The target is a toxin from the bacterial phylum Bacteroidota, possibly a single domain of a larger protein. The site runs along a helix near its N-terminus and takes in the tip of the chain, neighbouring loops and a strand.

Target sequence: MVTKEVVEAFLKEFHQKLKIFSIIFRDDRGKNAQTLAELEITPKYRETVIKEIKVEDYCQGPIVDTLNHMGDMWVFGKDIKGQEVYIKISLGQENTNTICVSFHIAEYKMNYKFKGEKQ

The starting binder, a nanobody: EVQLVESGGGVVQPGGSLRLSCAASGFTVSDSFMYWYRQAAGIERELIASIFRNGTTFYVDSVKGRFTISRDNSENTMYLQMNSLRAEDTGLYYCAALVLLGGEWDVYWGQGTLVTVSS

The two are predicted to dock like this:
Amino acid sequence: MVTKEVVEAFLKEFHQKLKIFSIIFRDDRGKNAQTLAELEITPKYRETVIKEIKVEDYCQGPIVDTLNHMGDMWVFGKDIKGQEVYIKISLGQENTNTICVSFHIAEYKMNYKFKGEKQ
Amino acid sequence: EVQLVESGGGVVQPGGSLRLSCAASGFTVSDSFMYWYRQAAGIERELIASIFRNGTTFYVDSVKGRFTISRDNSENTMYLQMNSLRAEDTGLYYCAALVLLGGEWDVYWGQGTLVTVSS
């Protein structure tokens, strides 16, 4: 079972790397742009949400990426304007940008292991 | 069966060096996330360095430039080279691993090795 301590370690590493190399957004299916329009939020606000991810927002991961070279992926959830938003991020490769793999309204209720709630 | 065994701790003068080892069994070190934590008396243990599955390394600011994390796949062992040691580095040093076995992630801890920096 992934522990709170390990998730805290990942977030410390991700946020430190984000400050140095910034973040890129994968939007291969247009879902990021659709989500921004649907929630009426800016790309700048999206970055703020990602910078404020806490261990209590953890839902799932690591998810092994053997094919797409994005690195291991971690899933978090955030409430934005009353909507549950699915956020998948990766540290990326050494000496390159961090990656936001997914940012969209959740299709199913998410399970927050460290908020004391399940599912 | 997963096991982590730390060694290499001891007493050293300020400015000295030590190399810690974390011998792993039951998994391959290059297939896991591995970490070094330290715990000084009376405080919670803190992350000091990590190495990701893809070889990416992380260090907290207090040890950056002085400590080097590495791994040797042929010996299935992680190392922490500690240089320019300070009194504040005194503590119990733990290795930890986040390991995927049987489709599930789990966290394993060593028992720790003591480092004392004193004149």

Every structure and binding effect here came from computation, with nothing measured at the bench. Residues are numbered sequentially along each chain, without an antibody scheme. In each round, a script mutated the best design so far, called the parent.

Round 1 made V107L in CDR3, where the valine rested against the target's Thr3 and Val6. The prediction was that, if tested, it would come out far behind the parent. Leucine kept only Val6, while the binder's Ser50 and Trp109 lost their contacts with the helix. The longer side chain may have nudged the binder out of position.

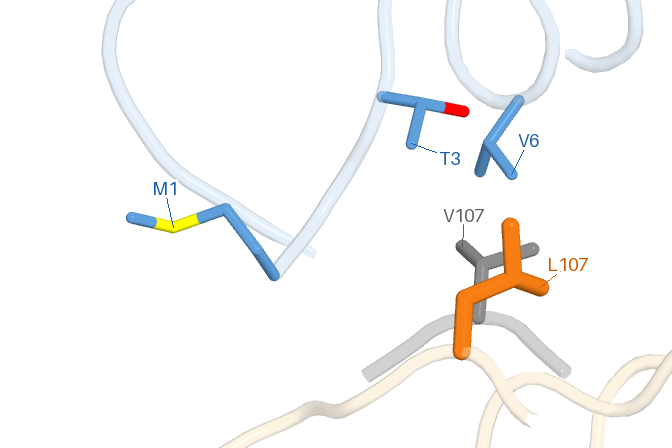
V107L beside target Met1, Thr3 and Val6, with the old side chain gray, the new one orange and target residues blue. Throughout, dashed lines are the polar contacts of just the one model drawn; a bond that most other predictions lack is treated as absent in the text.

Round 2 tried S50G, at a CDR2 serine that hydrogen-bonded to the target's Glu13. This variant was predicted to bind far less strongly. Glycine made no lasting contact, and the framework lost its salt bridge to target Glu5 and its packing on Ala9. The small hydroxyl probably helped seat the binder along the helix.

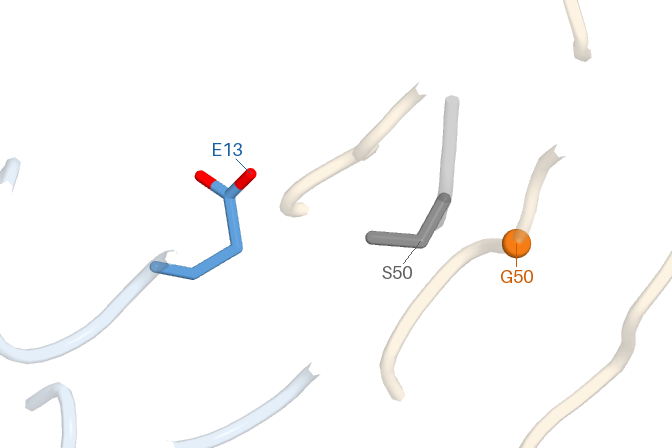
S50G beside target Glu13.

Round 3 paired R53Y and N54L in CDR2. The arginine lay against target Val64 and formed a salt bridge with Asp72, while the asparagine hydrogen-bonded to Gln93. With both mutations, predicted affinity fell steeply. The complex could not be modelled reliably, so the loss of polar partners is only a plausible explanation.

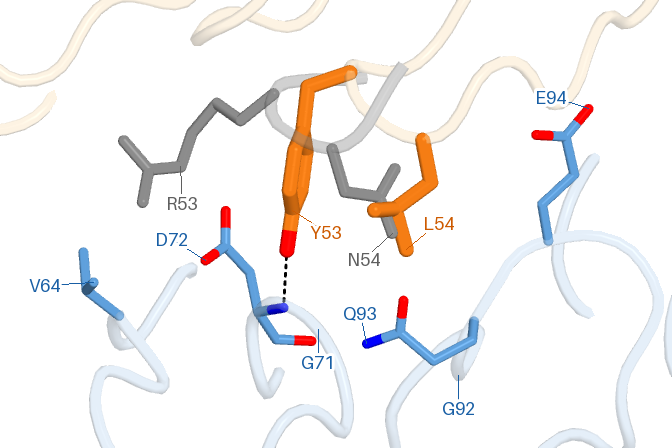
R53Y and N54L near target Val64, Gly71, Asp72, Gly92, Gln93 and Glu94.

Round 4 made T56F, at a CDR2 threonine that only grazed the target's Gln93 and Glu94. It came out ahead in the predictions and became the parent. Phenylalanine settled against target Lys17 and Glu94, probably because it spanned a gap that threonine could not. Even charged residues have carbon stretches for a ring to lean on.

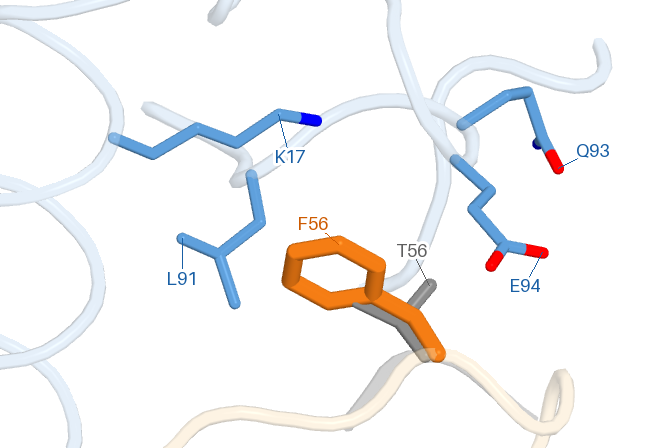
T56F among target Lys17, Leu91, Gln93 and Glu94.

Round 5 combined F33Y in CDR1 with V107S. The phenylalanine touched target Pro62 and Asp72, and the valine touched Thr3 and Val6. The variant was expected to bind much more weakly. Tyrosine added contact with target Trp74 and a hydrogen bond to Asp72, while serine traded the valine's packing for hydrogen bonds to the backbone of target Met1. The new bonds apparently did not repay the lost packing.

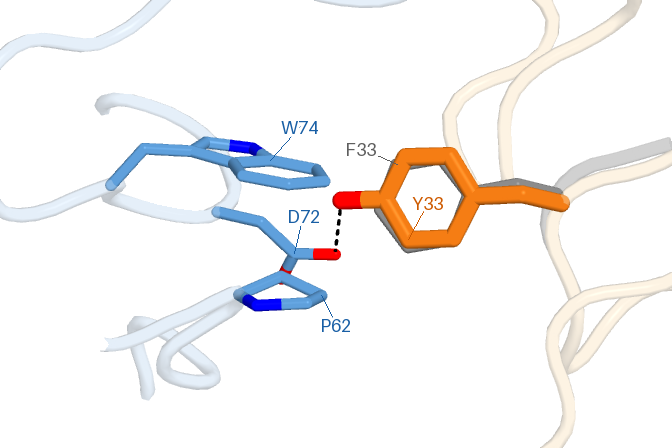
F33Y with target Pro62, Asp72 and Trp74.

Round 6 took F33Y alone, again changing the ring beside target Pro62 and Asp72. Computed affinity stayed about where it was, and the parent was kept. Tyrosine made the same added contacts, its hydrogen bond perhaps just covering the cost of pulling a hydroxyl out of water. This pointed to V107S as the trouble in round 5.

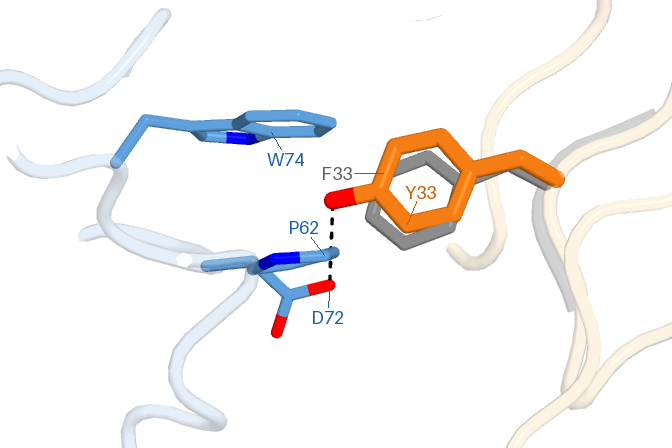
F33Y alone, beside target Pro62, Asp72 and Trp74.

Round 7 joined F58V and W105H. The CDR2 phenylalanine lay across target Lys12, Glu13 and Gln16. The CDR3 tryptophan touched target Val2 and Pro62 and hydrogen-bonded to the backbones of Met1 and Pro62. In a test, the pair would be expected to trail the parent badly. No dependable binding geometry emerged, and shrinking either aromatic residue could have been responsible.

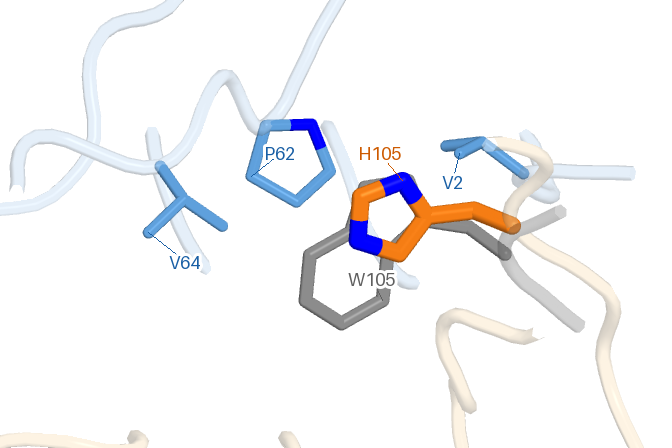
W105H near target Val2, Pro62 and Val64.

Round 8 brought S50K and R53K, replacing the partners of target Glu13 and Asp72. The variant was predicted to bind much less tightly. Its placement was too uncertain to read contacts from. Lysine complements both acids in charge, so the problem may have been size or hydrogen-bond geometry.

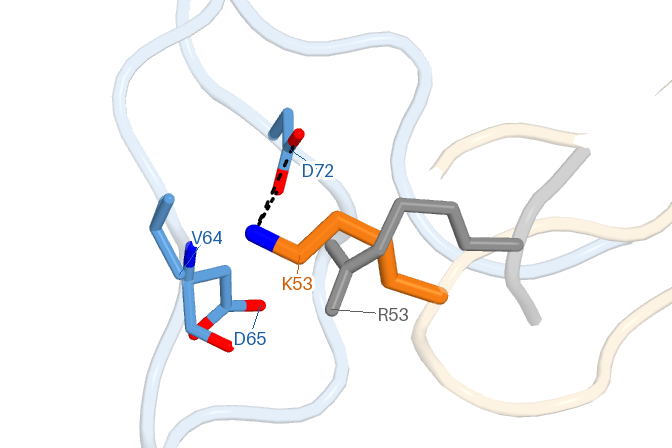
R53K near target Val64, Asp65 and Asp72.

Round 9 repeated V107L on the parent carrying T56F, whose valine still touched target Thr3 and Val6. Modelled affinity dropped sharply. Leucine kept both contacts this time, but the binder's Tyr37 and Arg45 lost their bonds to target Glu5. As in round 1, extra bulk seemed to disturb the hold on the helix.

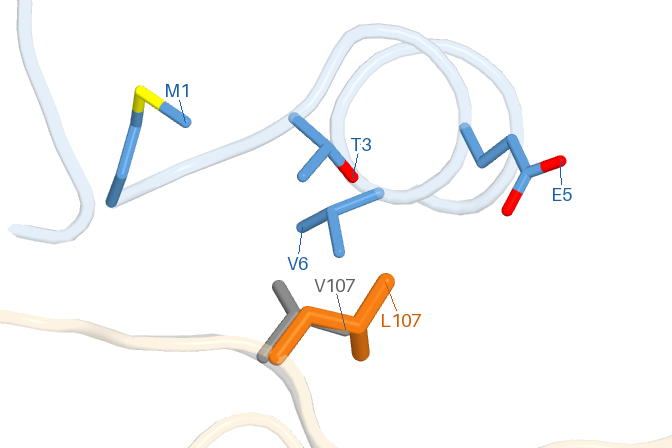
V107L with target Met1, Thr3, Glu5 and Val6.

Round 10 combined S50R and F58Y, at the serine bonded to target Glu13 and the ring covering Lys12, Glu13 and Gln16. The calculations put it far behind the parent. Arginine formed a salt bridge with Glu13 and tyrosine hydrogen-bonded to Gln16, but the binder's Phe52 and Leu98 lost packing. Crowding by arginine could explain this, though neither mutation was tried alone.

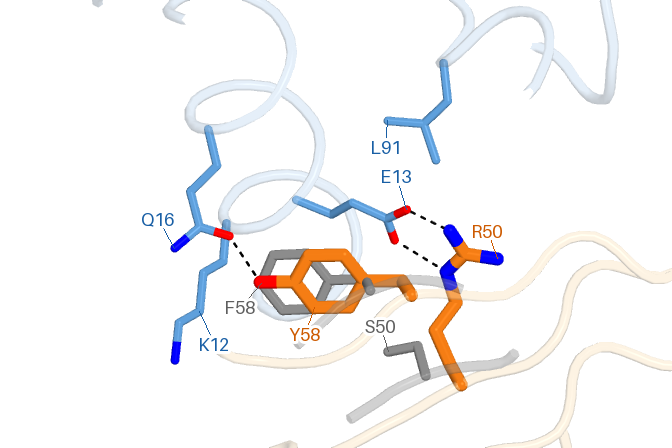
F58Y and S50R among target Lys12, Glu13, Gln16 and Leu91.

Round 11 paired S50K with W105L, changing the serine at target Glu13 and the tryptophan at Met1, Val2 and Pro62. This variant was computed to bind far more weakly. With no trustworthy model of the complex, the contacts could not say why.

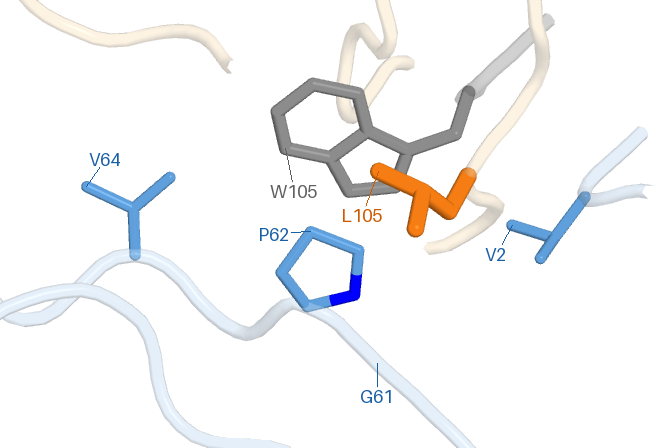
W105L near target Val2, Gly61, Pro62 and Val64.

Round 12 made F52M in CDR2, where the ring sat against target Glu13 and Leu91. With methionine, predicted affinity rose, and this design became the parent. The same two residues stayed in contact, leaving the gain without a clear explanation. A flexible nonpolar chain may simply have fitted more comfortably.

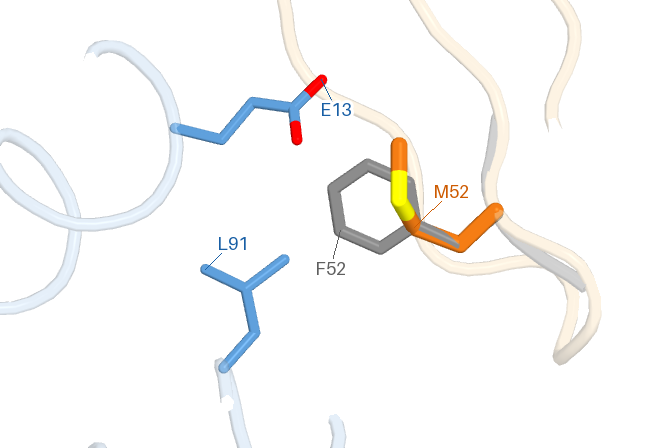
F52M beside target Glu13 and Leu91.

Round 13 applied F33Y to the new parent, where the ring still met target Pro62 and Asp72. If tested, it would be expected to finish about level, and it was not carried forward. Tyrosine again reached Trp74 and bonded to Asp72, while the binder's Arg53 slipped off target Val64, apparently an even trade.

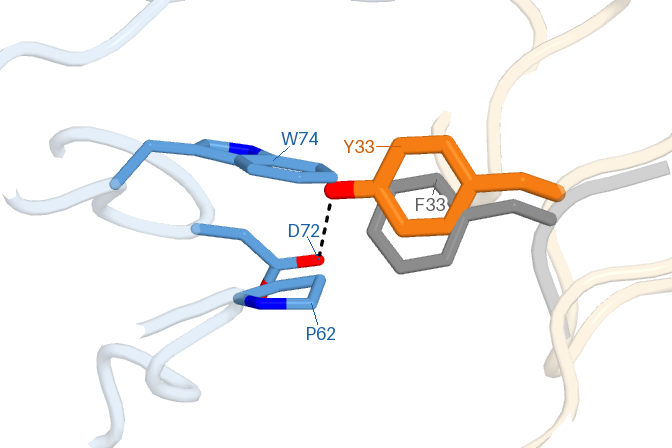
F33Y against target Pro62, Asp72 and Trp74.

Round 14 combined F33Y and W105H, changing two rings that both touched target Pro62. The variant was predicted to bind much less strongly. Tyrosine behaved as before. Histidine held on to target Met1, Val2 and Pro62 but lost the hydrogen bond to the Pro62 backbone, along with a Val64 contact that tryptophan made in this parent. Since F33Y alone was neutral, the smaller ring was the likely cause.

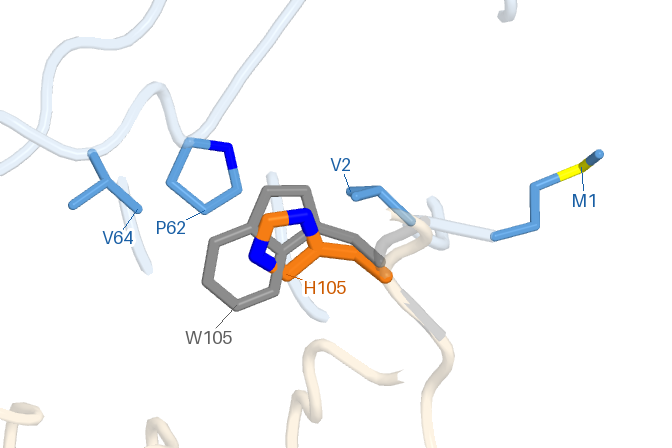
W105H with target Met1, Val2, Pro62 and Val64.

Round 15 tried T57I, at a CDR2 threonine with no persistent target contact. Predicted affinity hardly moved, and the parent stayed. Isoleucine did not engage the target either, which probably explains the indifference, despite some added packing elsewhere.

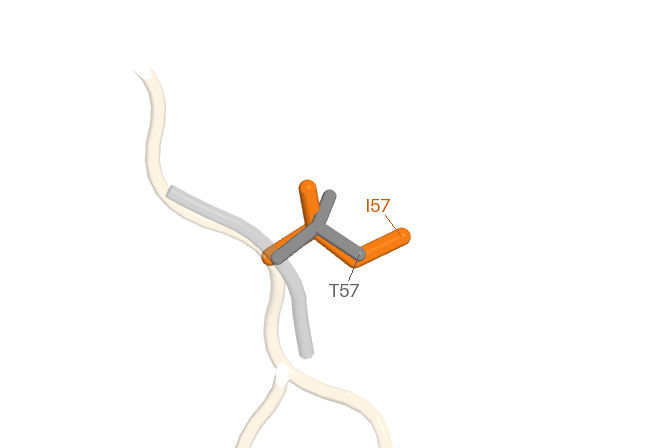
T57I, with no target residue close enough to draw.

Round 16 paired T57I with F56Q, replacing the ring that leaned on target Lys17 and Glu94. The pair was predicted to come out ahead of the parent, and both mutations were kept. Glutamine still touched Glu94 and hydrogen-bonded to Lys17 and the backbone of target Gly92. The binder's Phe58 shifted from target Lys12 and Gln16 to Lys17 and Leu91. Isoleucine remained out of contact and had been neutral alone, so glutamine probably supplied the gain by combining reach with a polar tip.

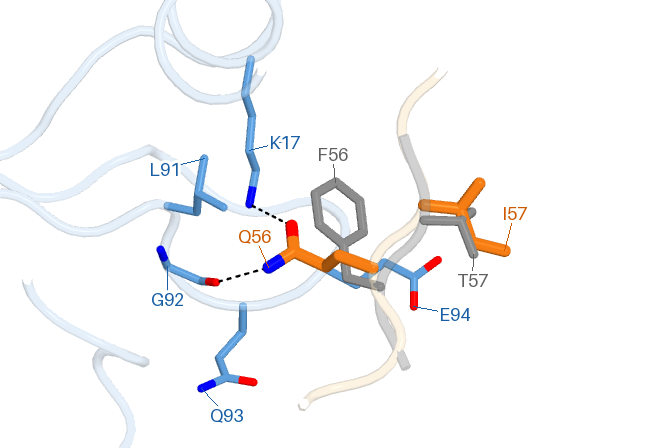
F56Q and T57I near target Lys17, Leu91, Gly92, Gln93 and Glu94.

That design, carrying F52M, T56Q and T57I relative to the start, was the best overall. Its interface was modelled with confidence, and its predicted binding was far better than the starting nanobody's.

Final sequence: EVQLVESGGGVVQPGGSLRLSCAASGFTVSDSFMYWYRQAAGIERELIASIMRNGQIFYVDSVKGRFTISRDNSENTMYLQMNSLRAEDTGLYYCAALVLLGGEWDVYWGQGTLVTVSS

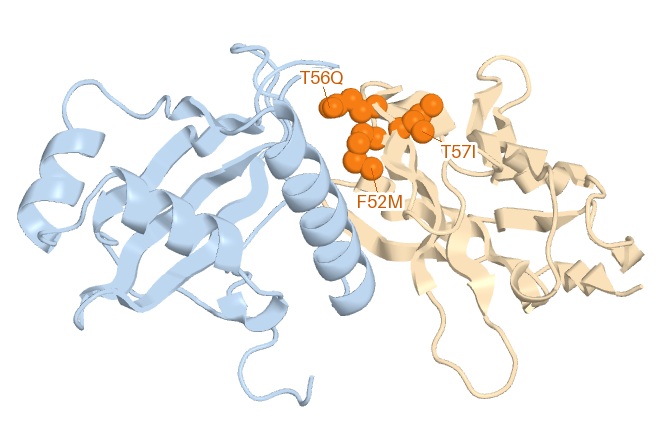
The final complex, with the target pale blue, the binder pale orange and side chains that differ from the start as orange spheres.

For this target, the predictions favor a binder that holds the N-terminus and Pro62 with a large aromatic Trp105 and a compact, nonpolar Val107. Along the helix, they favor a small hydrogen-bonding Ser50 facing target Glu13, a flexible Met52 against Leu91, and a long, polar Gln56 reaching Lys17 and Gly92. The best design also retained the binder's Phe58 and the salt bridges from its Arg45 and Arg53 to target Glu5 and Asp72, though none of these was changed on its own. Binder position 33 accepted either phenylalanine or tyrosine, and position 57 threonine or isoleucine.

The predictions argue against leucine or serine at binder position 107, smaller residues at 105, and glycine at 50. Long basic residues at 50 also look risky, although they appeared only alongside other mutations. An added hydrogen bond or salt bridge seemed to be worth little when it came at the expense of the surrounding fit.